The binder covered a surface of a PilZ domain-containing protein from Cyanophyceae that was made up of several strands and the loops beside them. An arginine-rich loop near the target's amino terminus formed one part of this site, and the remainder mixed exposed aromatic and aliphatic side chains with polar and charged ones. The binder was a helical miniprotein of 93 residues. Each complex was a model, and every binding outcome was predicted from such models rather than measured.

The target had the sequence: MYQDQHPEGKRARTRHLVPVGVSVSLTLPTKKSVFVNLRDVSVQGACILRQGNLDVQEDDTVFFEAHNYDAGSKVTLRSKVCWVRNTGFNTYVGLSFVNASLSQDALTRLVA

The starting design had the sequence: MSALEVMEKFLSGELDASSAFKLVTEGFSPEEAVEAFRYLVDNKVSEMSEDAKDKLMLFMRSYKARLKENGKFKEAKRLLPVMKKFRRILLAQ

This is the structural model for those sequences.
Amino acid sequence: MYQDQHPEGKRARTRHLVPVGVSVSLTLPTKKSVFVNLRDVSVQGACILRQGNLDVQEDDTVFFEAHNYDAGSKVTLRSKVCWVRNTGFNTYVGLSFVNASLSQDALTRLVA
Amino acid sequence: MSALEVMEKFLSGELDASSAFKLVTEGFSPEEAVEAFRYLVDNKVSEMSEDAKDKLMLFMRSYKARLKENGKFKEAKRLLPVMKKFRRILLAQ
């Protein structure tokens, strides 16, 4: 679980660190894929956000897919939704990767 | 009202994020929106508060994601240089 005490507080500024060429999508339980923004990511999980509603709830299984086109890297990870927070404009979602994690090298290439 | 004027009202807090996003996505072409973003990044970042900088970056990321959801991949690609420049400016601070 991420230690984010307020989605739009000081920790929201970390979204500047993710390269703009990183494309992230979630495949939802309905099989629909939506593009999302990556707020932060670790070897064990991620926090994402999307403008508007996102049709997910705690304990849903989703597929996290991130592609760094500049680095030529792509990861796809089965994930569990740990929490969801709607702030009016954005929906934030905390994910935990299940049955696998990112290697440190994969994480580094994704955010390079 | 132009896309730039919408964005200026959004960054100042006069217009909320949902209203600004709707106006920009529904009222202007991607080319018009990108030109407004480019103008702000090229000319106004030094005048922005930290909150305004955060608002603009999040708005552009959300706008790019919406373009891609609508199949407008060429338009999303044209936004990348503007976003890369802004990120470079923010990281240098």

At the start, Ala17 and Phe21 in the binder's second helix lay against target Phe89. The fourth helix crossed the site, from binder Asp51 and Asp54 at target Arg13 to binder Lys68 and Glu69 at target Phe35, while the fifth covered the target loop from His16 to Val20. Each mutant was made from the best design so far and compared with it, and all mutations were in the binder.

Mutation of lysine 53 to glutamate left predicted binding essentially unchanged. This fourth-helix lysine had only grazed target His16, and the glutamate made no lasting contact, which suggested that the position lay too far to the side for its charge to matter. The starting design was retained.

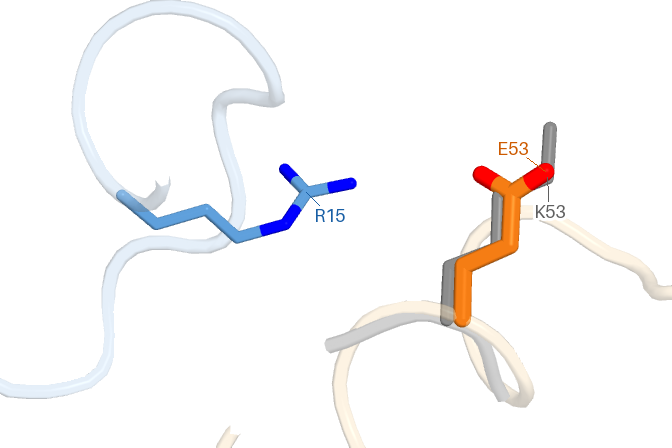
Lysine 53 (gray) to glutamate (orange), shown with target Arg15 (blue). Only one of the repeated predictions is pictured each time, with dashes for its possible hydrogen bonds; only those that persist from model to model count as bonds in the text.

Changing lysine 55 to methionine gave weaker predicted binding. The lysine, also in the fourth helix, had no stable contact with the target, yet the mutant could not be placed on the site with confidence. The contacts did not explain this loss.

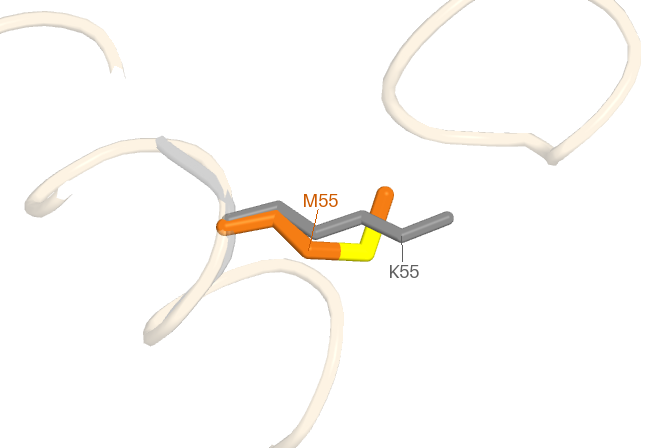
Lysine 55 to methionine, superimposed on the earlier design's pose, with no target residue near enough to be drawn.

The double mutant of leucine 58 to serine and leucine 90 to valine ranked far worse. Leu58 in the fourth helix had rested on target Leu49, and Leu90 in the fifth on target His16. No reliable binding pose emerged for the mutant. Both replacements removed nonpolar surface, a plausible cause, but their separate effects could not be distinguished here.

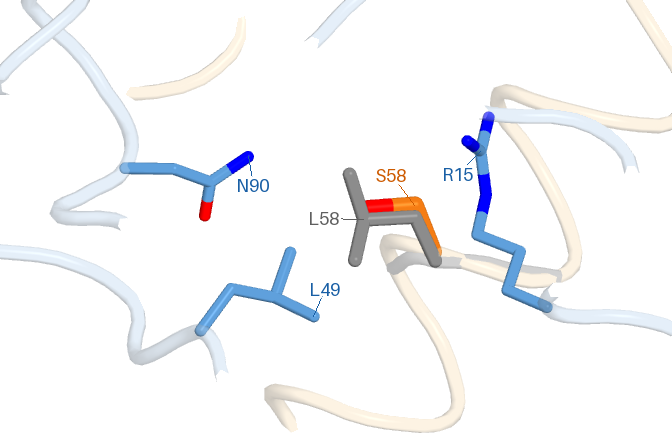
Leucine 58 to serine, superimposed on the earlier design's pose, with target Arg15, Leu49 and Asn90.

Leucine 58 to tyrosine, made alone, gave much lower predicted affinity. Where the leucine had fitted against target Leu49, the position now had to accommodate a longer, rigid ring with a polar tip, and the binder's placement was again uncertain. Together with the serine-containing mutant, this suggested a preference for a medium-sized aliphatic side chain.

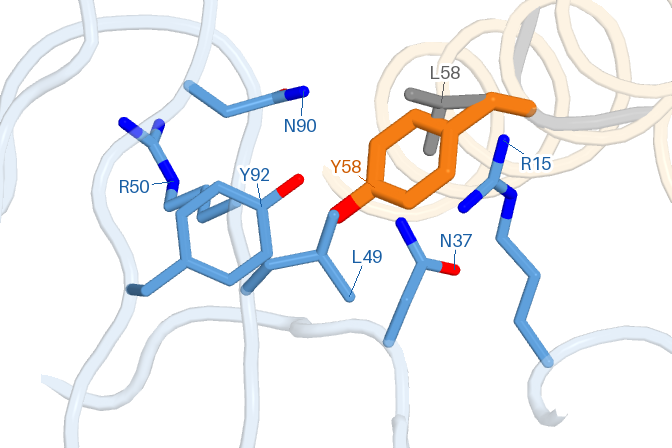
Leucine 58 to tyrosine, superimposed on the earlier design's pose, with target residues including Asn37, Leu49, Asn90 and Tyr92.

With serine 62 mutated to phenylalanine, the design came out far ahead in the prediction. The small fourth-helix serine had scarcely reached target Asn37 and Gln51, whereas the ring lay against target Leu49, Arg50, Gln51, Phe89 and Asn90. It probably filled an empty hollow, covering both hydrophobic side chains and the nonpolar portions of polar ones. Binder Ser18 also gained contact with target Phe89, and binder Asp54 formed a salt bridge with target Arg15. This mutant became the best design so far.

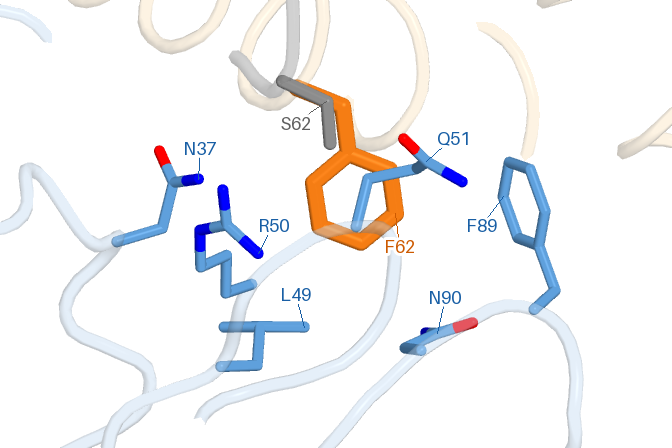
Serine 62 to phenylalanine, with target Asn37, Leu49, Arg50, Gln51, Phe89 and Asn90.

The lysine 68 to tryptophan mutant underperformed in silico. Near the end of the fourth helix, the lysine had donated a hydrogen bond to target Ser23 and lain along target Phe35. The indole instead met target Tyr69, and binder Phe73 also lost contact with Phe35. The new packing apparently did not compensate for uncovering that target ring.

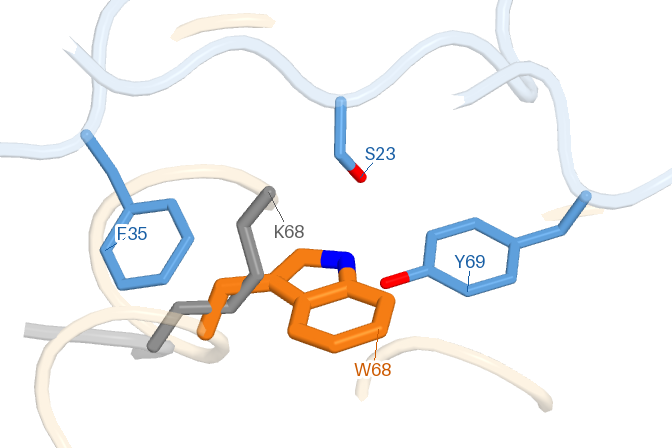
Lysine 68 to tryptophan, with target Ser23, Phe35 and Tyr69.

Mutation of leucine 90 to serine weakened predicted binding greatly. The leucine had covered target His16, which the short, polar serine did not engage. Nearby, binder Asp54 lost its hold on target Arg15, and binder Arg61 shifted from the backbone of target Val18 to target Asn37 and Leu38. A hydrophobic side chain of sufficient reach thus seemed to help seat the binder on this loop, consistent with the earlier double mutant that carried valine here.

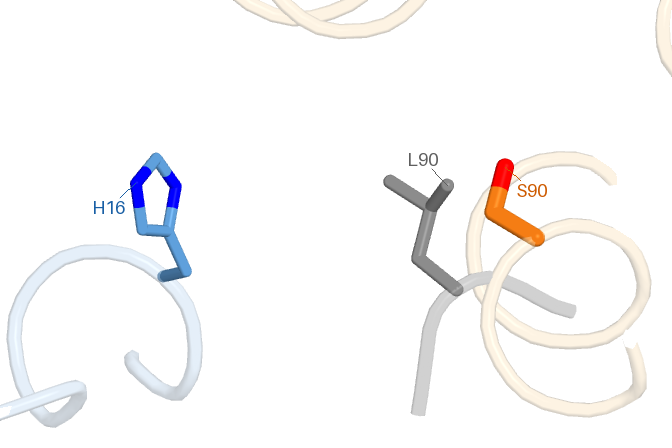
Leucine 90 to serine, with target His16.

Shortening glutamate 69 to aspartate gave higher predicted affinity. The fourth-helix aspartate kept the glutamate's salt bridge with target Arg50 and its contact with target Phe35, and added a hydrogen bond to the Phe35 backbone. Binder Ala65 now touched the same target residue, the backbone of binder Arg61 bonded to target Asn37, and binder Leu90 reached target Arg15. The shorter acid may have let the helix settle closer to the strands. It was carried forward alongside Phe62.

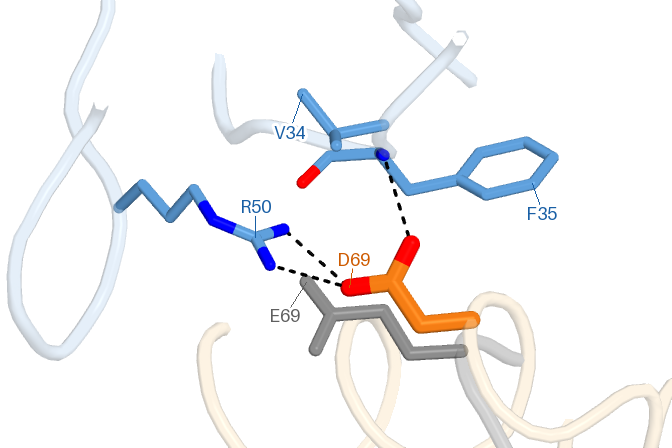
Glutamate 69 to aspartate, with target Val34, Phe35 and Arg50.

The glutamate 50 to arginine mutant ranked about level with the best design so far and was not kept. At the start of the fourth helix, a salt bridge with target Arg15 gave way to packing against the like-charged target Arg13. Binder Asp54 also lost its bridge to Arg15, but it and binder Met57 gained contacts with target His16, which may have offset the less favorable charges.

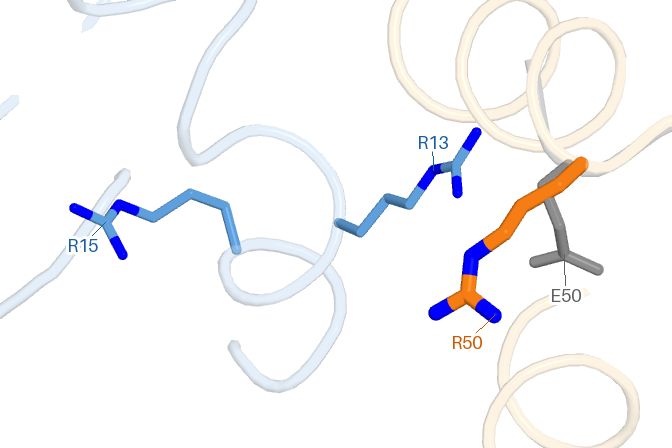
Glutamate 50 to arginine, with target Arg13 and Arg15.

Changing arginine 61 to lysine made little difference to predicted affinity. From the middle of the fourth helix, the arginine had hydrogen-bonded to the backbone of target Arg15 and Val18. The lysine lost these bonds but preserved the main-chain bond to target Asn37 and packed against that residue. The guanidinium group therefore appeared replaceable, although Arg61 stayed in the design.

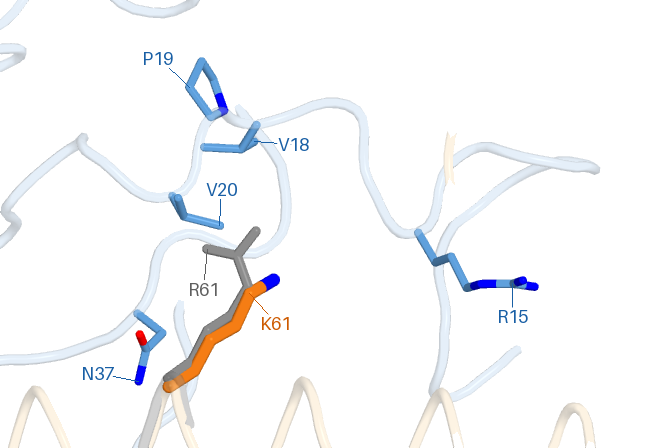
Arginine 61 to lysine, with target Arg15, Val18, Pro19, Val20 and Asn37.

Phenylalanine 21 to tyrosine, combined with phenylalanine 73 to valine, left the ranking much as it was. In the second helix, the tyrosine reproduced the phenylalanine's contacts with target Gln51 and Phe89, as might be expected of so similar a ring. In the fifth, the valine no longer reached target Phe35. Unless the effects cancelled, both the added hydroxyl and the lost contact were of minor importance. Neither mutation was adopted.

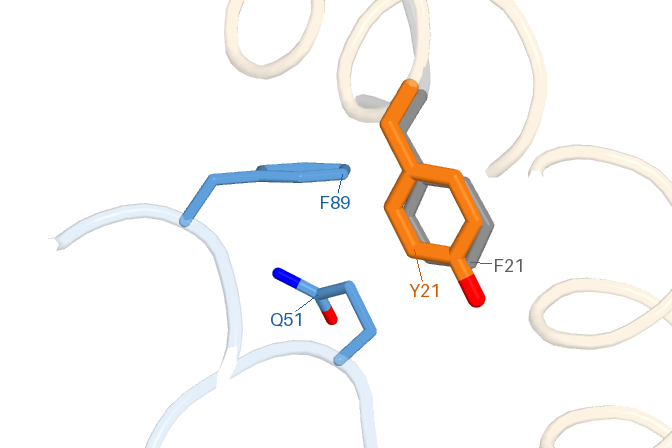
Phenylalanine 21 to tyrosine, with target Gln51 and Phe89.

After mutation of phenylalanine 21 to leucine, the design fell far behind in the prediction. The leucine still touched target Gln51 but lost target Phe89, as did binder Phe62, and at the other end of the site binder Glu50 and Leu90 parted from target Arg15. Hydrophobicity alone seemed insufficient here, and a broad aromatic face was probably needed to hold the cluster of rings together.

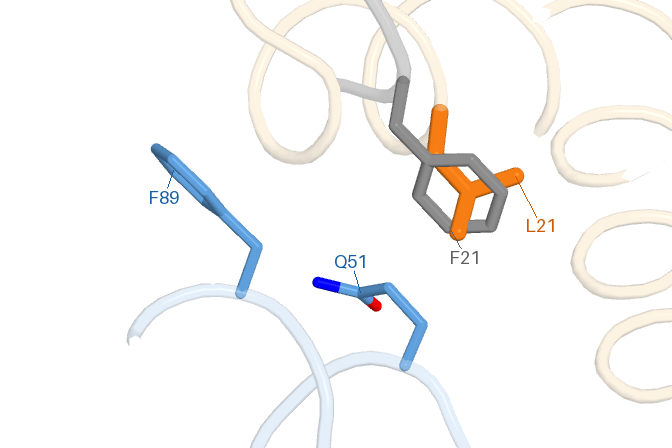
Phenylalanine 21 to leucine, with target Gln51 and Phe89.

The mutant combining serine 18 to asparagine with phenylalanine 21 to tryptophan outperformed the best design so far in silico. Both second-helix positions kept their packing against target Phe89. Asn18 added a hydrogen bond to the backbone of target Gly88, and Trp21 added one to target Gln51 while still lying against it. Meanwhile, binder Arg66 lost its bond to Gln51, and binder Lys64 its bond to the backbone of target Val20. Adding polar bonds without giving up aromatic packing plausibly explained the gain, though neither mutation could be credited alone. Both were carried forward.

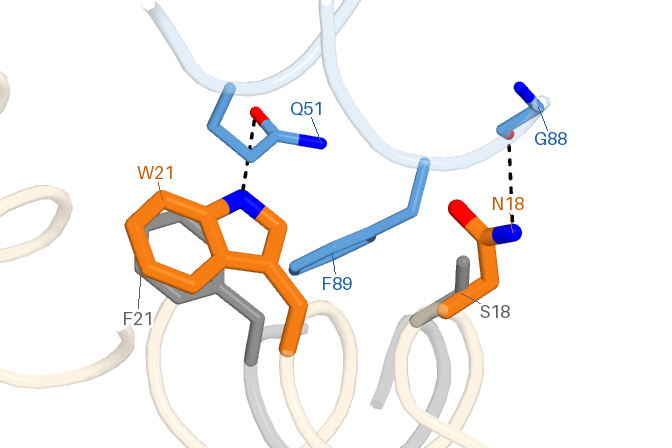
Serine 18 to asparagine and phenylalanine 21 to tryptophan, with target Gln51, Gly88 and Phe89.

Mutating aspartate 69 to threonine lowered predicted affinity. The threonine maintained the hydrogen bond to the backbone of target Phe35 and touched target Val34, but it gave up the packing on Phe35 and, being neutral, the salt bridge with target Arg50. Comparison with glutamate and aspartate suggested that this position benefited from both short length and negative charge.

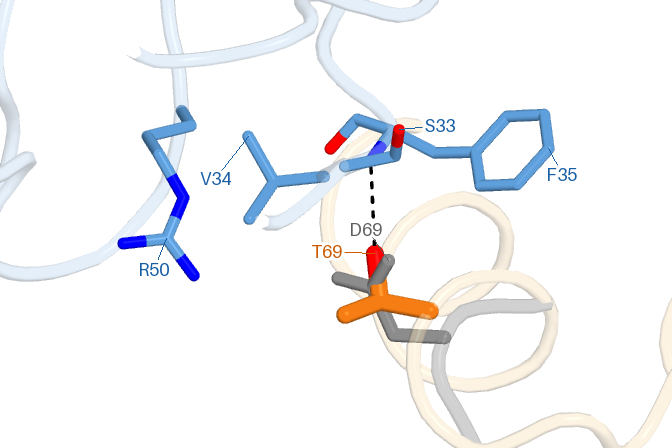
Aspartate 69 to threonine, with target Ser33, Val34, Phe35 and Arg50.

Lysine 53 to glutamine had no appreciable effect on predicted binding and was set aside. The lysine had no persistent partner in this design, and the glutamine merely brushed target Arg13. Positive, negative and neutral side chains had thus fared alike, as expected at the margin of an interface.

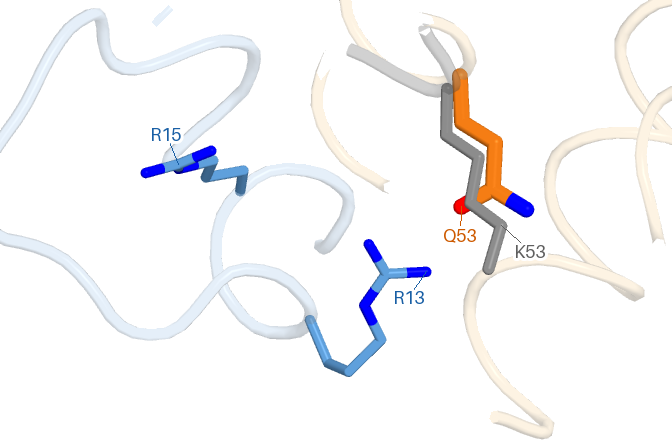
Lysine 53 to glutamine, with target Arg13 and Arg15.

The pairing of alanine 17 to glutamate with aspartate 69 to glutamate ranked much worse. Glu69 retained the salt bridge with target Arg50 but lost both the packing and the backbone bond at target Phe35. In the second helix, Glu17 still touched target Phe89, while neighboring binder Asn18 lost its bond to target Gly88. Reversing the earlier gain at position 69 probably contributed, and a carboxylate beside a nonpolar ring may have added to the cost, but Glu17 was not tested alone.

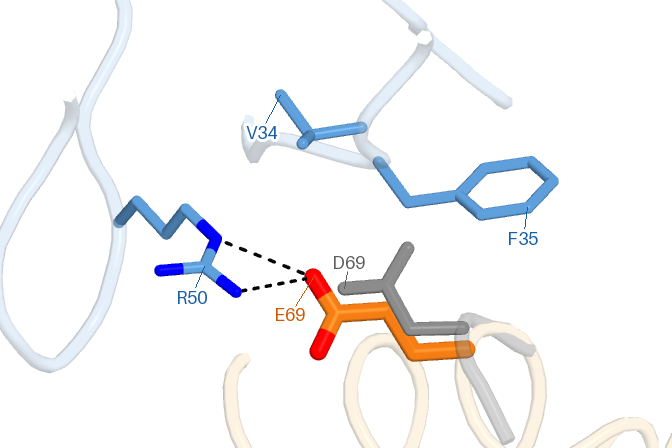
Aspartate 69 to glutamate, with target Val34, Phe35 and Arg50.

Lysine 68 to leucine, together with arginine 87 to glutamine, came out about even in the prediction. The leucine lost the hydrogen bond to target Ser23 but, unlike the earlier tryptophan, stayed on target Phe35, suggesting that packing was the more useful of the lysine's roles. In the fifth helix, Arg87 had bonded to the backbone of target His16 and Leu17. The glutamine bonded instead to that of His16, Val18 and Val20, so a neutral amide seemed able to serve the same loop. The pair was not retained.

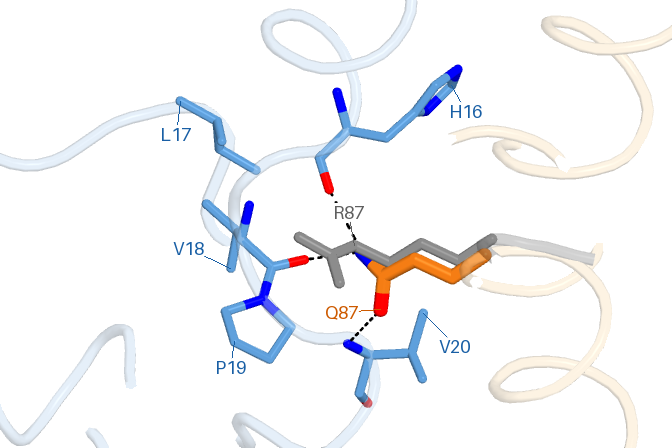
Arginine 87 to glutamine, with the target loop from His16 to Val20.

When glutamate 50 was changed to glutamine and aspartate 54 to histidine, predicted binding was far weaker. Glu50 had formed salt bridges with target Arg13 and Arg15, and Asp54, a turn along the fourth helix, had also paired with Arg15. The mutant yielded no dependable model of the complex. Since arginine had been tolerated at position 50 in an earlier design, the likely cause was either the histidine or the removal of both acids at once.

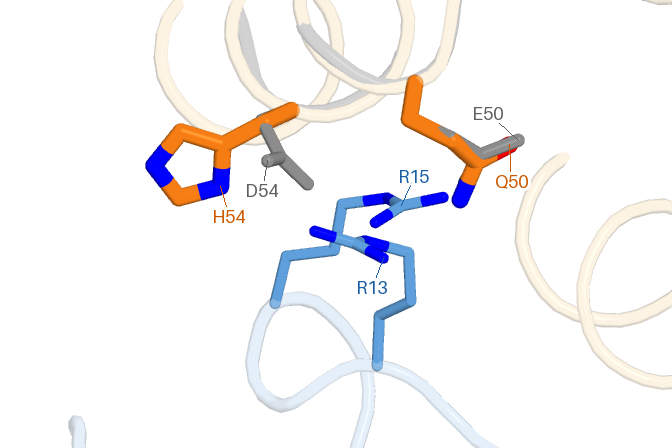
Glutamate 50 to glutamine and aspartate 54 to histidine, superimposed on the earlier design's pose, with target Arg13 and Arg15.

Mutation of arginine 87 to valine left predicted affinity about the same, and the arginine was kept. Its hydrogen bonds to the target backbone and its packing on target His16, Pro19 and Val20 were reduced to a glancing contact with Val20. The contacts did not explain why so much could be lost at so little cost, but the result agreed with the tolerance of glutamine here.

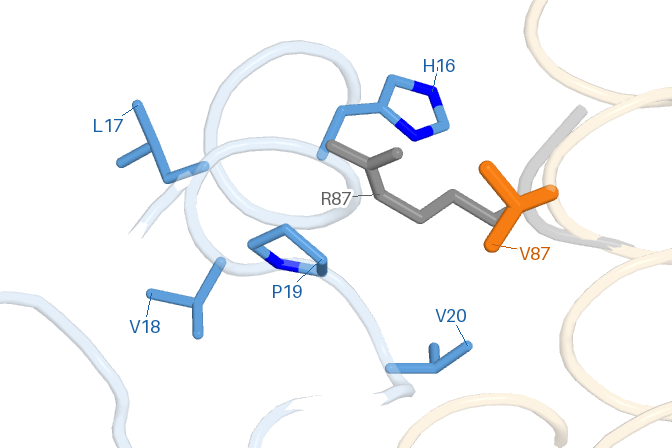
Arginine 87 to valine, with target His16, Leu17, Val18, Pro19 and Val20.

The best design overall combined serine 18 to asparagine, phenylalanine 21 to tryptophan, serine 62 to phenylalanine and glutamate 69 to aspartate. It ranked far better than the start, and its interface was predicted with confidence.

Its sequence was: MSALEVMEKFLSGELDANSAWKLVTEGFSPEEAVEAFRYLVDNKVSEMSEDAKDKLMLFMRFYKARLKDNGKFKEAKRLLPVMKKFRRILLAQ

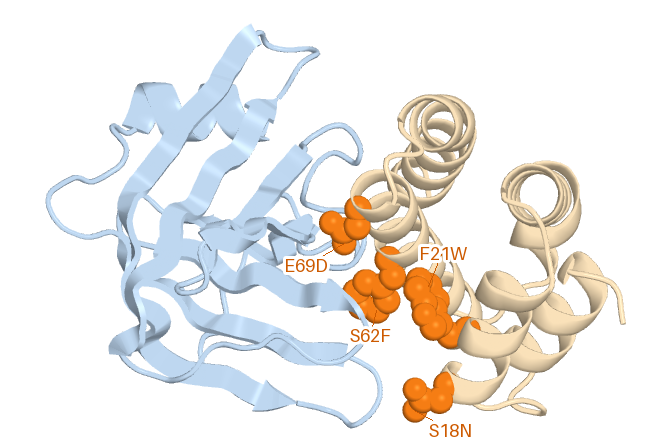
The whole final complex, with the target in pale blue, the binder in pale orange and the side chains that differ from the start as orange spheres.

Taken together, the predictions favored a binder that placed aromatic side chains around target Leu49, Gln51 and Phe89. Phenylalanine at binder position 62 gave the clearest gain, and position 21 called for a ring, best supplied by tryptophan in company with Asn18. The models also favored a short acid at position 69 to engage target Phe35 and Arg50 together, a side chain at position 68 that stayed on Phe35, leucine at positions 58 and 90, and acidic character around positions 50 and 54, opposite the target's arginines. Binder positions 53, 61 and 87 tolerated the replacements tried, even where hydrogen bonds disappeared.

The changes to avoid, according to the same predictions, were leucine at position 21, tyrosine at 58, tryptophan at 68, a neutral or longer side chain at 69, serine at 90, and the joint replacement of Glu50 and Asp54. Methionine at position 55 was also disfavored, for no reason evident at the interface, and glutamate at position 17 remained suspect without having been isolated.